# Substitutions in a minibinder against a peptidase C39 domain-containing protein

The target was a peptidase C39 domain-containing protein from the Asgard group.

Target sequence: MKRLQVPFIEQQQNNDCVIACLEMIFEYLVRKYDEIATFTRKELLKIIDISIIGTRICDVELLNEHKKLEKYRYQPRFFCSPGSIQHIWEQIDKERPIIAYIIKKFLGNQIKHAILVNGYSKDKTKLSICDPLEEQPTLLSTGQFQERWKLFHKYHVYYEVVEVLQPKITEYIE

Starting minibinder sequence: NDPEEEAFLQSSLAFYAKEFKKILKKEGGKEALKDILKKAKKDVKHMEKKKMEEYKVDIKLTKLLIKEIEKILKEN

Modelled complex:
């Protein structure tokens, strides 16, 4: 099992699962990088509008425009696009958790729900997930994940970490 | 799939209908539900303006929720 050591964070409301997944990513990132930009829950809620049914997954990209990023050497950049199970495995291999919307059964009904994928089994038949409605990481079969993910057009959120280098040398030309 | 999407929409509608009725029973619940209705209409307008494929199911569900809230408010 390839499993990333992501700190587990539970969601606080029925509609803030994406926020909880972002909190887990930021706690993971502060363990890997000095001087990395992150956002607190309070900051996230000011930037990302939560609809009555949850967060629109691609609104996570709004974080890329926030001015606080300029103050940090390391800056996460978020991307929202259709994906594939292969891309999820590749991101996990690069030590980058992925956010995906799936169908989840909750209180006897189905809801649109965000989870963080933090691992996969060696035979690739299972994904390790951090589901912010649970209390700890769980396993989901790859087939079930793909079926539940397909309804939401296989959209996912992934990220890169960019290092902001020194000012351009041209700004100091004699 | 249409059948899987329809099953999801009906199940999710049932979930939210229960939540709306719980809200209605609380002190100030009718005004709270009116605020949720206003937010839901704003959500649909925002998503339709963006015309993104990932919003299709969200738009359908939110429109069903709008109709359900309006029904509950009319009956109470």
């Amino acid at each position: 099992m390839k499993r990333l050591q992501v700190p587990f964070i539970e969601q606080q409301q029925n509609n803030d699962c994406v926020i909880a997944c972002l909190e887990m990513i930021f706690e993971y990132l502060v363990r890997k990088y000095d001087e990395i930009a992150t956002f607190t829950r309070k900051e996230l809620l000011k930037i990302i509008d939560i609809s009555i049914i949850g967060t629109r997954i691609c609104d996570v990209e709004l974080l890329n425009e926030h001015k606080k990023l300029e103050k940090y050497r390391y800056q996460p950049r978020f991307f929202c696009s259709p994906g594939s199970i292969q891309h999820i495995w590749e991101q996990i291999d690069k030590e980058r958790p992925i956010i995906a919307y799936i169908i989840k059964k909750f209180l006897g009904n189905q809801i649109k729900h965000a989870i963080l994928v933090n691992g996969y089994s060696k035979d690739k038949t299972k994904l390790s997930i951090c589901d912010p409605l649970e209390e700890q990481p769980t396993l989901l079969s790859t087939g079930q994940f793909q079926e539940r993910w397909k309804l939401f057009h296989k959209y996912h959120v992934y990220y890169e970490v960019v290092e902001v280098l020194q000012p351009k040398i041209t700004e100091y030309i004699e | 799939n249409d059948p899987e999407e329809e099953a999801f929409l009906q199940s999710s509608l049932a979930f939210y209908a229960k939540e709306f009725k719980k809200i209605l029973k609380k002190e100030g619940g009718k005004e709270a539900l009116k605020d949720i209705l206003k937010k839901a209409k704003k959500d649909v307008k925002h998503m339709e303006k963006k015309k993104m494929e990932e919003y299709k199911v969200d738009i359908k569900l939110t429109k069903l929720l709008i109709k359900e809230i309006e029904k509950i408010l009319k009956e109470n």

All structures and effects on binding described here were computed predictions, not measurements.

## 1. p.Asp43His

Asp43, in the binder's second helix, formed a salt bridge with target Arg56, hydrogen-bonded to the Ile52 backbone, and lay against Ser51 near the like-charged Asp49. In the p.Asp43His variant, the predicted hold on the target was about the same, and the starting design remained the incumbent.

Histidine kept the Ser51 contact and hydrogen-bonded to Asp49 but lost the Arg56 and Ile52 links. Relief from charge repulsion may have offset those losses.

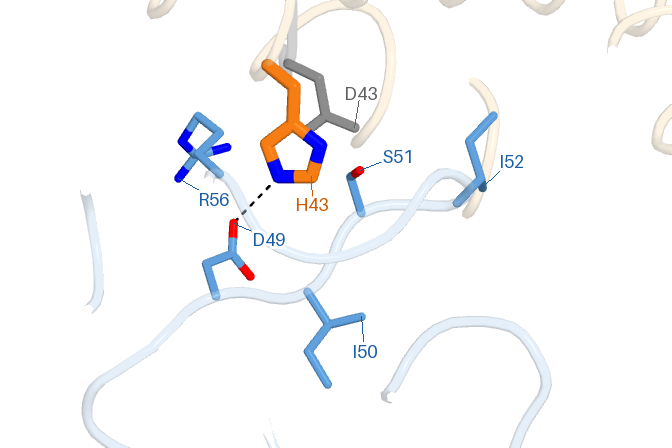
p.Asp43His near target Asp49, Ser51, Ile52 and Arg56, with the old side chain gray, the new one orange and target residues blue. Throughout, dashed lines are the polar contacts of just the one model drawn; the text counts only contacts that most of the models share.

## 2. p.Ser12Leu/p.Glu53Tyr

Binder Ser12, in the first helix, hydrogen-bonded to the backbone of target Gln110, while Glu53, in the third, rested against target His153. The predicted effect of the pair was a far looser hold, and it was discarded.

Leu12 touched target Ile111 but had no hydroxyl to offer the backbone. Tyr53 kept the His153 contact and added a hydrogen bond. Losing the serine's bond to the target strand was a plausible cause, although neither substitution was tested alone.

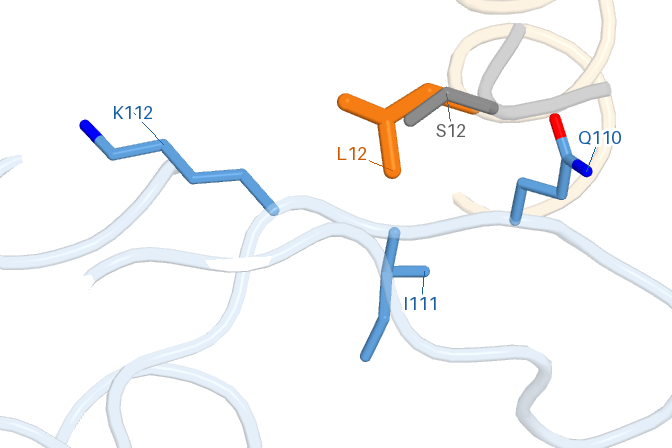
p.Ser12Leu beside target Gln110, Ile111 and Lys112.

## 3. p.Glu19Tyr

Glu19, in the binder's first helix, only grazed target Asn14. Following p.Glu19Tyr, predicted binding was essentially unaltered, and the incumbent stayed.

Tyrosine made equally little contact. An aromatic ring helps when it has a surface to cover, and this position apparently offered none.

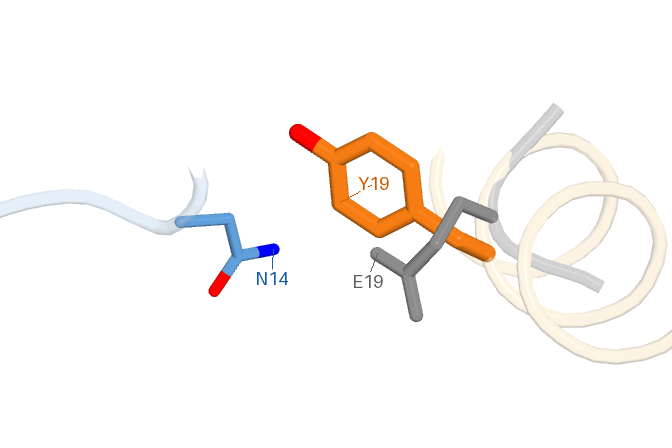
p.Glu19Tyr near target Asn14.

## 4. p.Tyr55His

Tyr55, in the binder's third helix, leaned against target Arg56. The p.Tyr55His variant seemed, by prediction, to bind about as strongly as the incumbent, which was retained.

Histidine preserved the contact, suggesting that either flat ring could lie against the arginine.

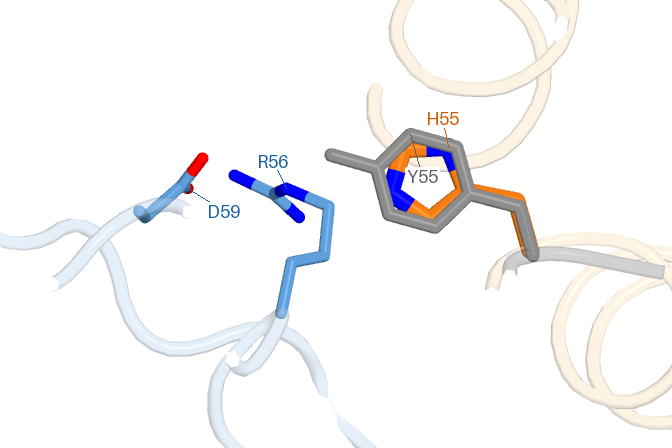
p.Tyr55His with target Arg56 and Asp59.

## 5. p.Phe15Ser/p.Glu54Arg

Binder Phe15, in the first helix, nestled against target Phe106, Asn109 and Ile111. Glu54, in the third helix, touched target Tyr155. With both substitutions, predicted binding went down, so neither was kept.

Ser15 reached only Asn109, and binder Ser11 lost its backbone hydrogen bond to that residue. Arg54 touched target Cys58 as well as Tyr155. Uncovering the hydrophobic Phe106 and Ile111 probably hurt, but the arginine could also have contributed.

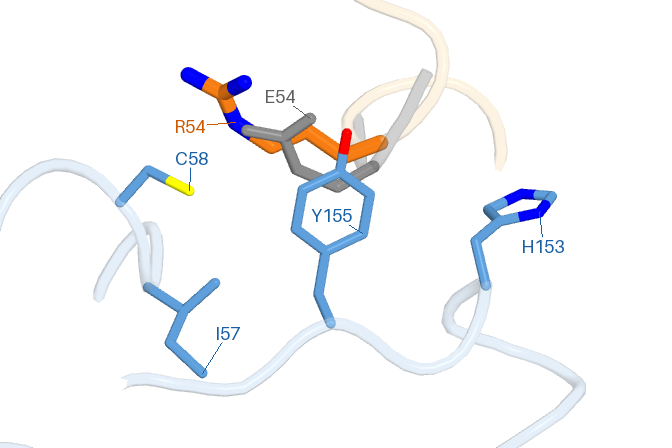
p.Glu54Arg among target Ile57, Cys58, His153 and Tyr155.

## 6. p.Glu4Arg

Glu4, early in the binder's first helix, brushed target Ile103 and Glu147. As a variant of the incumbent, p.Glu4Arg was predicted to be an equally effective binder and was not adopted.

Arginine formed a salt bridge with Glu147. Such pairs at an interface's edge often bring little, because water already accommodates both charges, and that may have applied here.

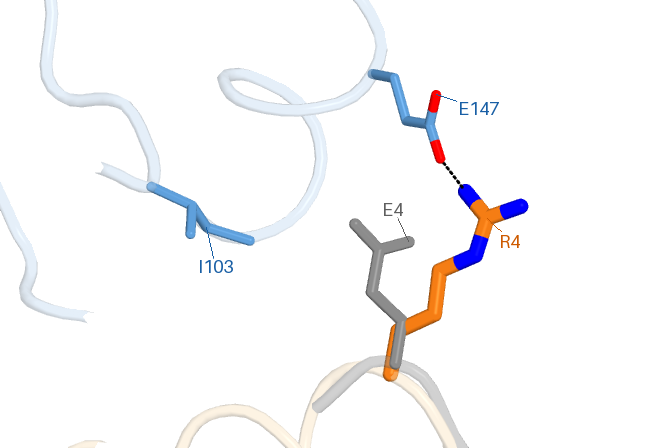
p.Glu4Arg near target Ile103 and Glu147.

## 7. p.Phe15Glu

This design changed only binder Phe15, whose ring met target Phe106, Asn109 and Ile111. In the p.Phe15Glu variant, the predicted hold was weaker, and phenylalanine stayed.

Glutamate hydrogen-bonded to Asn109 and still touched Ile111, but lost Phe106. Binder Ser11 also lost its backbone bond to Asn109. As with serine, the ring's absence was the likely problem: a polar bond seemed a poor replacement for covering a hydrophobic patch.

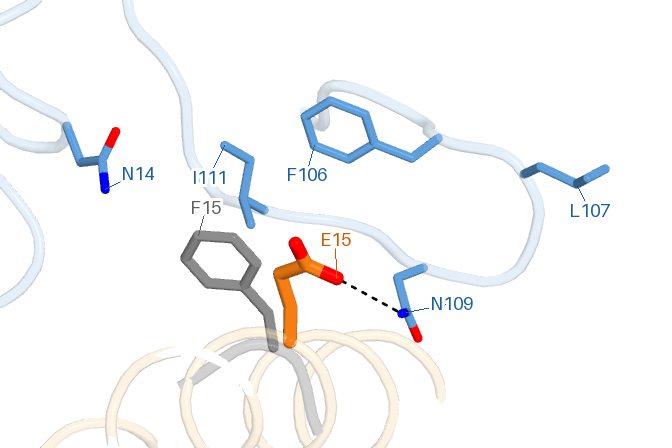
p.Phe15Glu facing target Phe106, Asn109 and Ile111.

## 8. p.Glu19Gln/p.Glu53Asp

Binder Glu19 skimmed target Asn14, and binder Glu53 lay against target His153. The modelled hold with both substitutions was neither tighter nor looser, leaving the incumbent in place.

Gln19 remained peripheral. Asp53 kept the His153 contact and added a hydrogen bond through its backbone, while binder Glu54 gained one to the backbone of target Ile57. These conservative changes showed that extra modelled hydrogen bonds need not bring a gain.

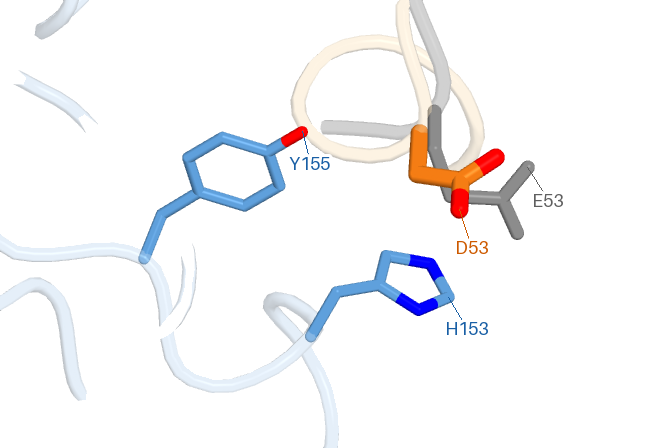
p.Glu53Asp beside target His153 and Tyr155.

## 9. p.Phe8Leu/p.Lys39Asn

Binder Phe8, in the first helix, sat among target Ile103, Gln110, Ile111, Lys112, Leu151 and Phe152. Lys39, in the second, formed a salt bridge with target Asp49 and touched Ile52, close to the like-charged Arg56. Following both substitutions, predicted binding was reduced, and they were dropped.

Leu8 kept its neighbors except Lys112, while Asn39 made no lasting contact. Leucine may have filled the pocket less well. The Lys39 links had also vanished in design 1 without a net penalty, which cast suspicion on position 8 without isolating it.

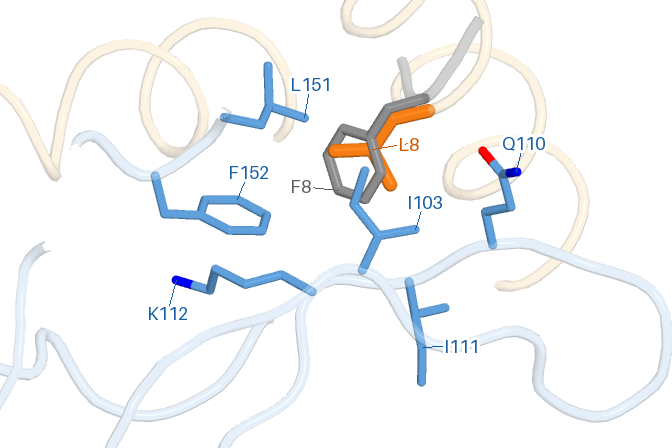
p.Phe8Leu among target Ile103, Gln110, Ile111, Lys112, Leu151 and Phe152.

## 10. p.Ala7Thr/p.Leu61Tyr

Ala7, in the binder's first helix, scarcely reached target Gln110, and Leu61, in the third, contacted target Ile53. This variant seemed, in the prediction, to bind less strongly than the incumbent and was set aside.

Each new residue kept the same partner, but binder Lys39, Ala40 and Asp43 lost links to target Ile52. The bulkier tyrosine may have disturbed the fit against this loop, though the contacts did not establish a cause.

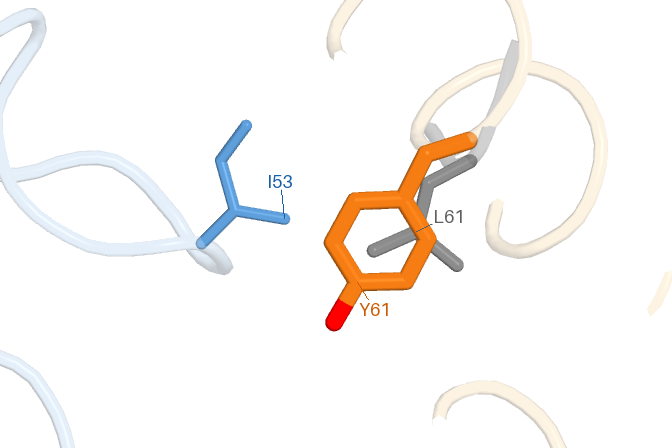
p.Leu61Tyr against target Ile53.

## 11. p.Ala14Gly

Ala14, in the binder's first helix, had marginal contact with target Asn109. With p.Ala14Gly, predicted binding stayed put, as did the incumbent.

Glycine was similarly remote, so the methyl group apparently contributed little. Glycine also tends to destabilize helices, making it an unattractive exchange.

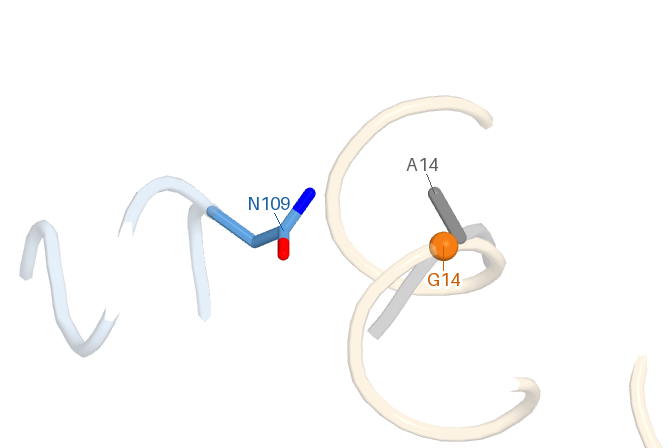
p.Ala14Gly near target Asn109.

## 12. p.Phe15Tyr/p.Asp58Ser

Binder Phe15 covered target Phe106, Asn109 and Ile111. Asp58, in the third helix, touched target Ile53 and Lys112, forming a salt bridge with the latter. The double variant was predicted to be a stronger binder and became the incumbent.

Tyr15 kept the ring's contacts and added a hydrogen bond to target Asn14. Ser58 left Ile53 and replaced the salt bridge with a hydrogen bond to Lys112. Binder His46 also gained a hydrogen bond to target Arg56, and binder Met52 and Glu54 reached target Tyr155 and Phe152, respectively.

Unlike serine or glutamate at position 15, tyrosine added polarity while preserving the ring. Ser58 may have avoided the cost of partly burying a charge. Neither could be credited alone. The Ile52 links lost in design 10 disappeared here too, so they were evidently dispensable in this setting.

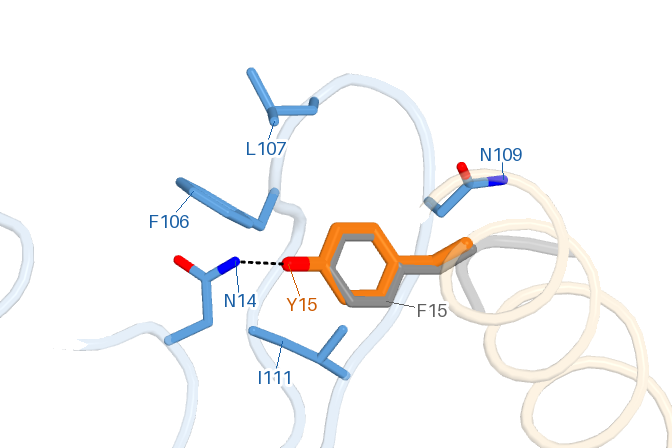
p.Phe15Tyr with target Asn14, Phe106, Asn109 and Ile111.

## 13. p.Val57Ile

Val57, in the binder's third helix, touched target Leu151. In the p.Val57Ile variant, the predicted hold was about the same as the new incumbent's, so valine stayed.

Isoleucine also reached target Phe152, while binder Glu54 lost contact with target Ile57. Either branched hydrophobic side chain appeared adequate.

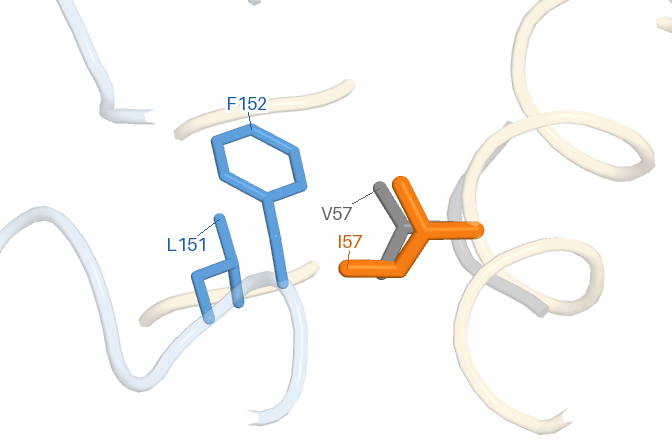
p.Val57Ile beside target Leu151 and Phe152.

## 14. p.Glu54Ala

In the incumbent, binder Glu54 lay against target Ile57, Phe152 and Tyr155. The computed effect of p.Glu54Ala was a tighter hold, and this design became the incumbent.

Alanine touched only Tyr155, but its neighbors gained: binder Tyr55 hydrogen-bonded to the backbone of target Cys58, and binder Val57 reached Phe152. Removing a long, charged side chain from largely nonpolar surroundings probably let the helix settle better. That reading was compatible with design 5, where arginine supplied both bulk and charge.

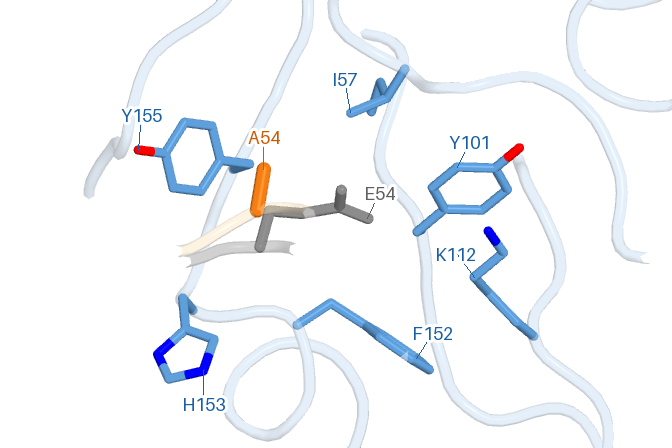
p.Glu54Ala near target Ile57, Phe152 and Tyr155.

## 15. p.Lys18Arg/p.His46Tyr

Lys18, in the binder's first helix, just reached target Asn109. His46, in the second, rested against target Arg56 and hydrogen-bonded to it. Following both substitutions, predicted binding was reduced, and the incumbent stood.

Arg18 hydrogen-bonded to Asn109 and the backbone of target Leu107. Tyr46 still touched Arg56 but bonded to target Asp59 instead. Binder Lys39 gained contacts, whereas the bonds from binder Asp43 to target Ser51 and from binder Tyr55 to target Cys58 disappeared. The new links apparently failed to compensate.

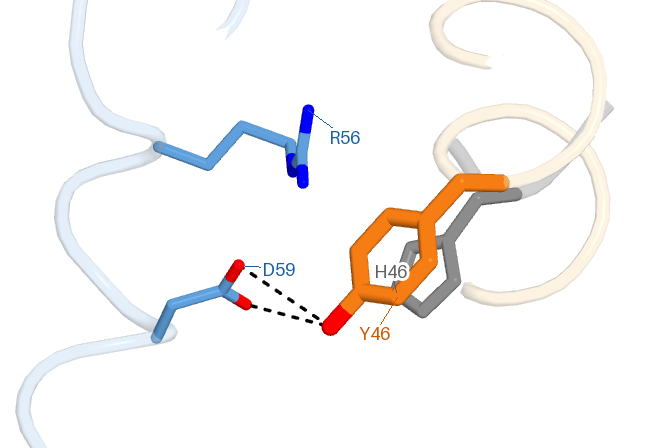
p.His46Tyr with target Arg56 and Asp59.

## 16. p.Ala7Glu

Binder Ala7 sat at the fringe of the interface, hardly meeting target Gln110. The p.Ala7Glu variant seemed, by prediction, to bind about as strongly as the incumbent and was not carried forward.

Glutamate stayed peripheral. This tolerance made Tyr61 the likelier culprit in design 10, although both the residue at position 7 and the background differed.

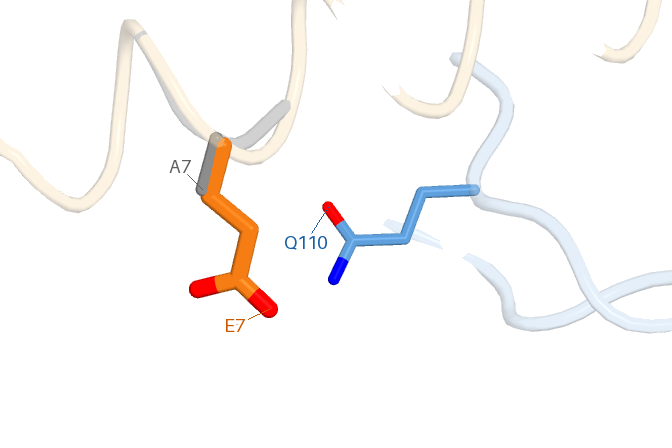
p.Ala7Glu near target Gln110.

## 17. p.His46Tyr

Binder His46, with its contact and hydrogen bond to target Arg56, was now replaced alone. With p.His46Tyr, predicted binding went down, and histidine was retained.

Tyrosine again bonded to target Asp59 instead of Arg56. As in design 15, binder Lys39 gained links to target Asp49, Ile50 and Ile52, while binder Asp43 and Tyr55 lost their hydrogen bonds. The tyrosine was therefore sufficient for a predicted loss without Arg18, probably because its longer side chain displaced a well-fitted polar network.

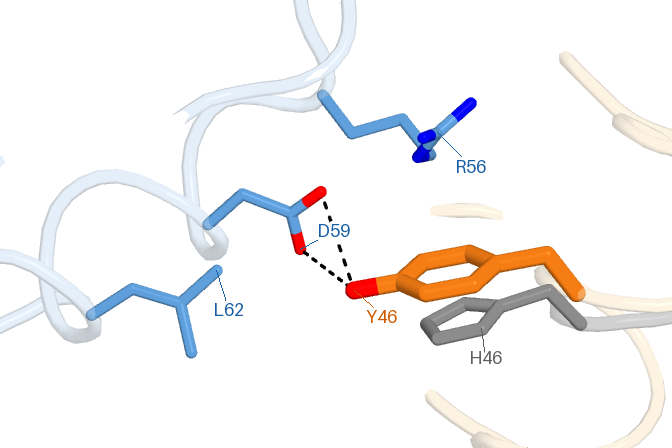
p.His46Tyr near target Arg56, Asp59 and Leu62.

## 18. p.Lys50Arg/p.Leu65Ile

Lys50, in the binder's second helix, had no persistent target contact, and Leu65, in the third, only brushed target Ile52 and Ile53. As a variant of the incumbent, this design was predicted to be a weaker binder and was not kept.

Arg50 formed a salt bridge with target Asp59, and Ile65 settled against Ile52. Binder Lys18 and Glu53 also gained contacts, with target Asn109 and Tyr155, respectively. These additions did not explain the outcome.

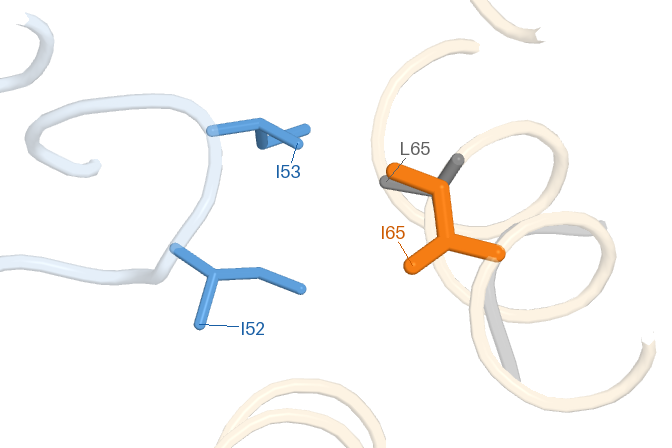
p.Leu65Ile beside target Ile52 and Ile53.

## The final design

The best design overall was design 14, carrying p.Phe15Tyr/p.Glu54Ala/p.Asp58Ser. It was predicted to bind better than the starting design, with a confidently modelled interface.

Final sequence: NDPEEEAFLQSSLAYYAKEFKKILKKEGGKEALKDILKKAKKDVKHMEKKKMEAYKVSIKLTKLLIKEIEKILKEN

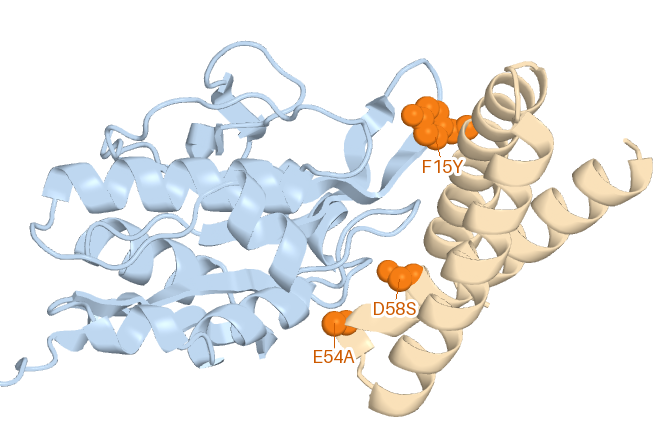
The whole final complex, with the target pale blue, the binder pale orange and side chains that differ from the start shown as orange spheres.

## What this target wanted from a binder

On the binder's first helix, the predictions favored aromatic rings: Phe8 in the pocket lined by target Ile103, Ile111, Leu151 and Phe152, and Tyr15 over target Phe106 and Ile111, with its hydroxyl reaching Asn14. Between them, binder Ser11 and Ser12 bonded to the backbone of target Gln110. The case for Phe8, Ser12 and Tyr15 specifically rested on paired substitutions.

Around target Arg56, the predictions favored histidine over tyrosine at binder position 46, and accepted aspartate or histidine at 43 and tyrosine or histidine at 55. Binder Tyr16, Phe20, Ile36 and Leu61 provided hydrophobic cover for target Ile52 and Ile53. On the third helix, the favored combination was a small, uncharged residue at 54, a branched hydrophobic one at 57 and serine at 58, facing target Lys112.

The predictions argued against removing the ring at binder position 15, placing a long charged residue at 54 or lengthening the side chain at 46 to tyrosine, and less certainly against leucine at 12 or tyrosine at 61. Changes at the peripheral binder positions 4, 7, 14 and 19 brought no predicted gain. Close fit and suitable chemistry appeared to matter more than additional salt bridges or hydrogen bonds.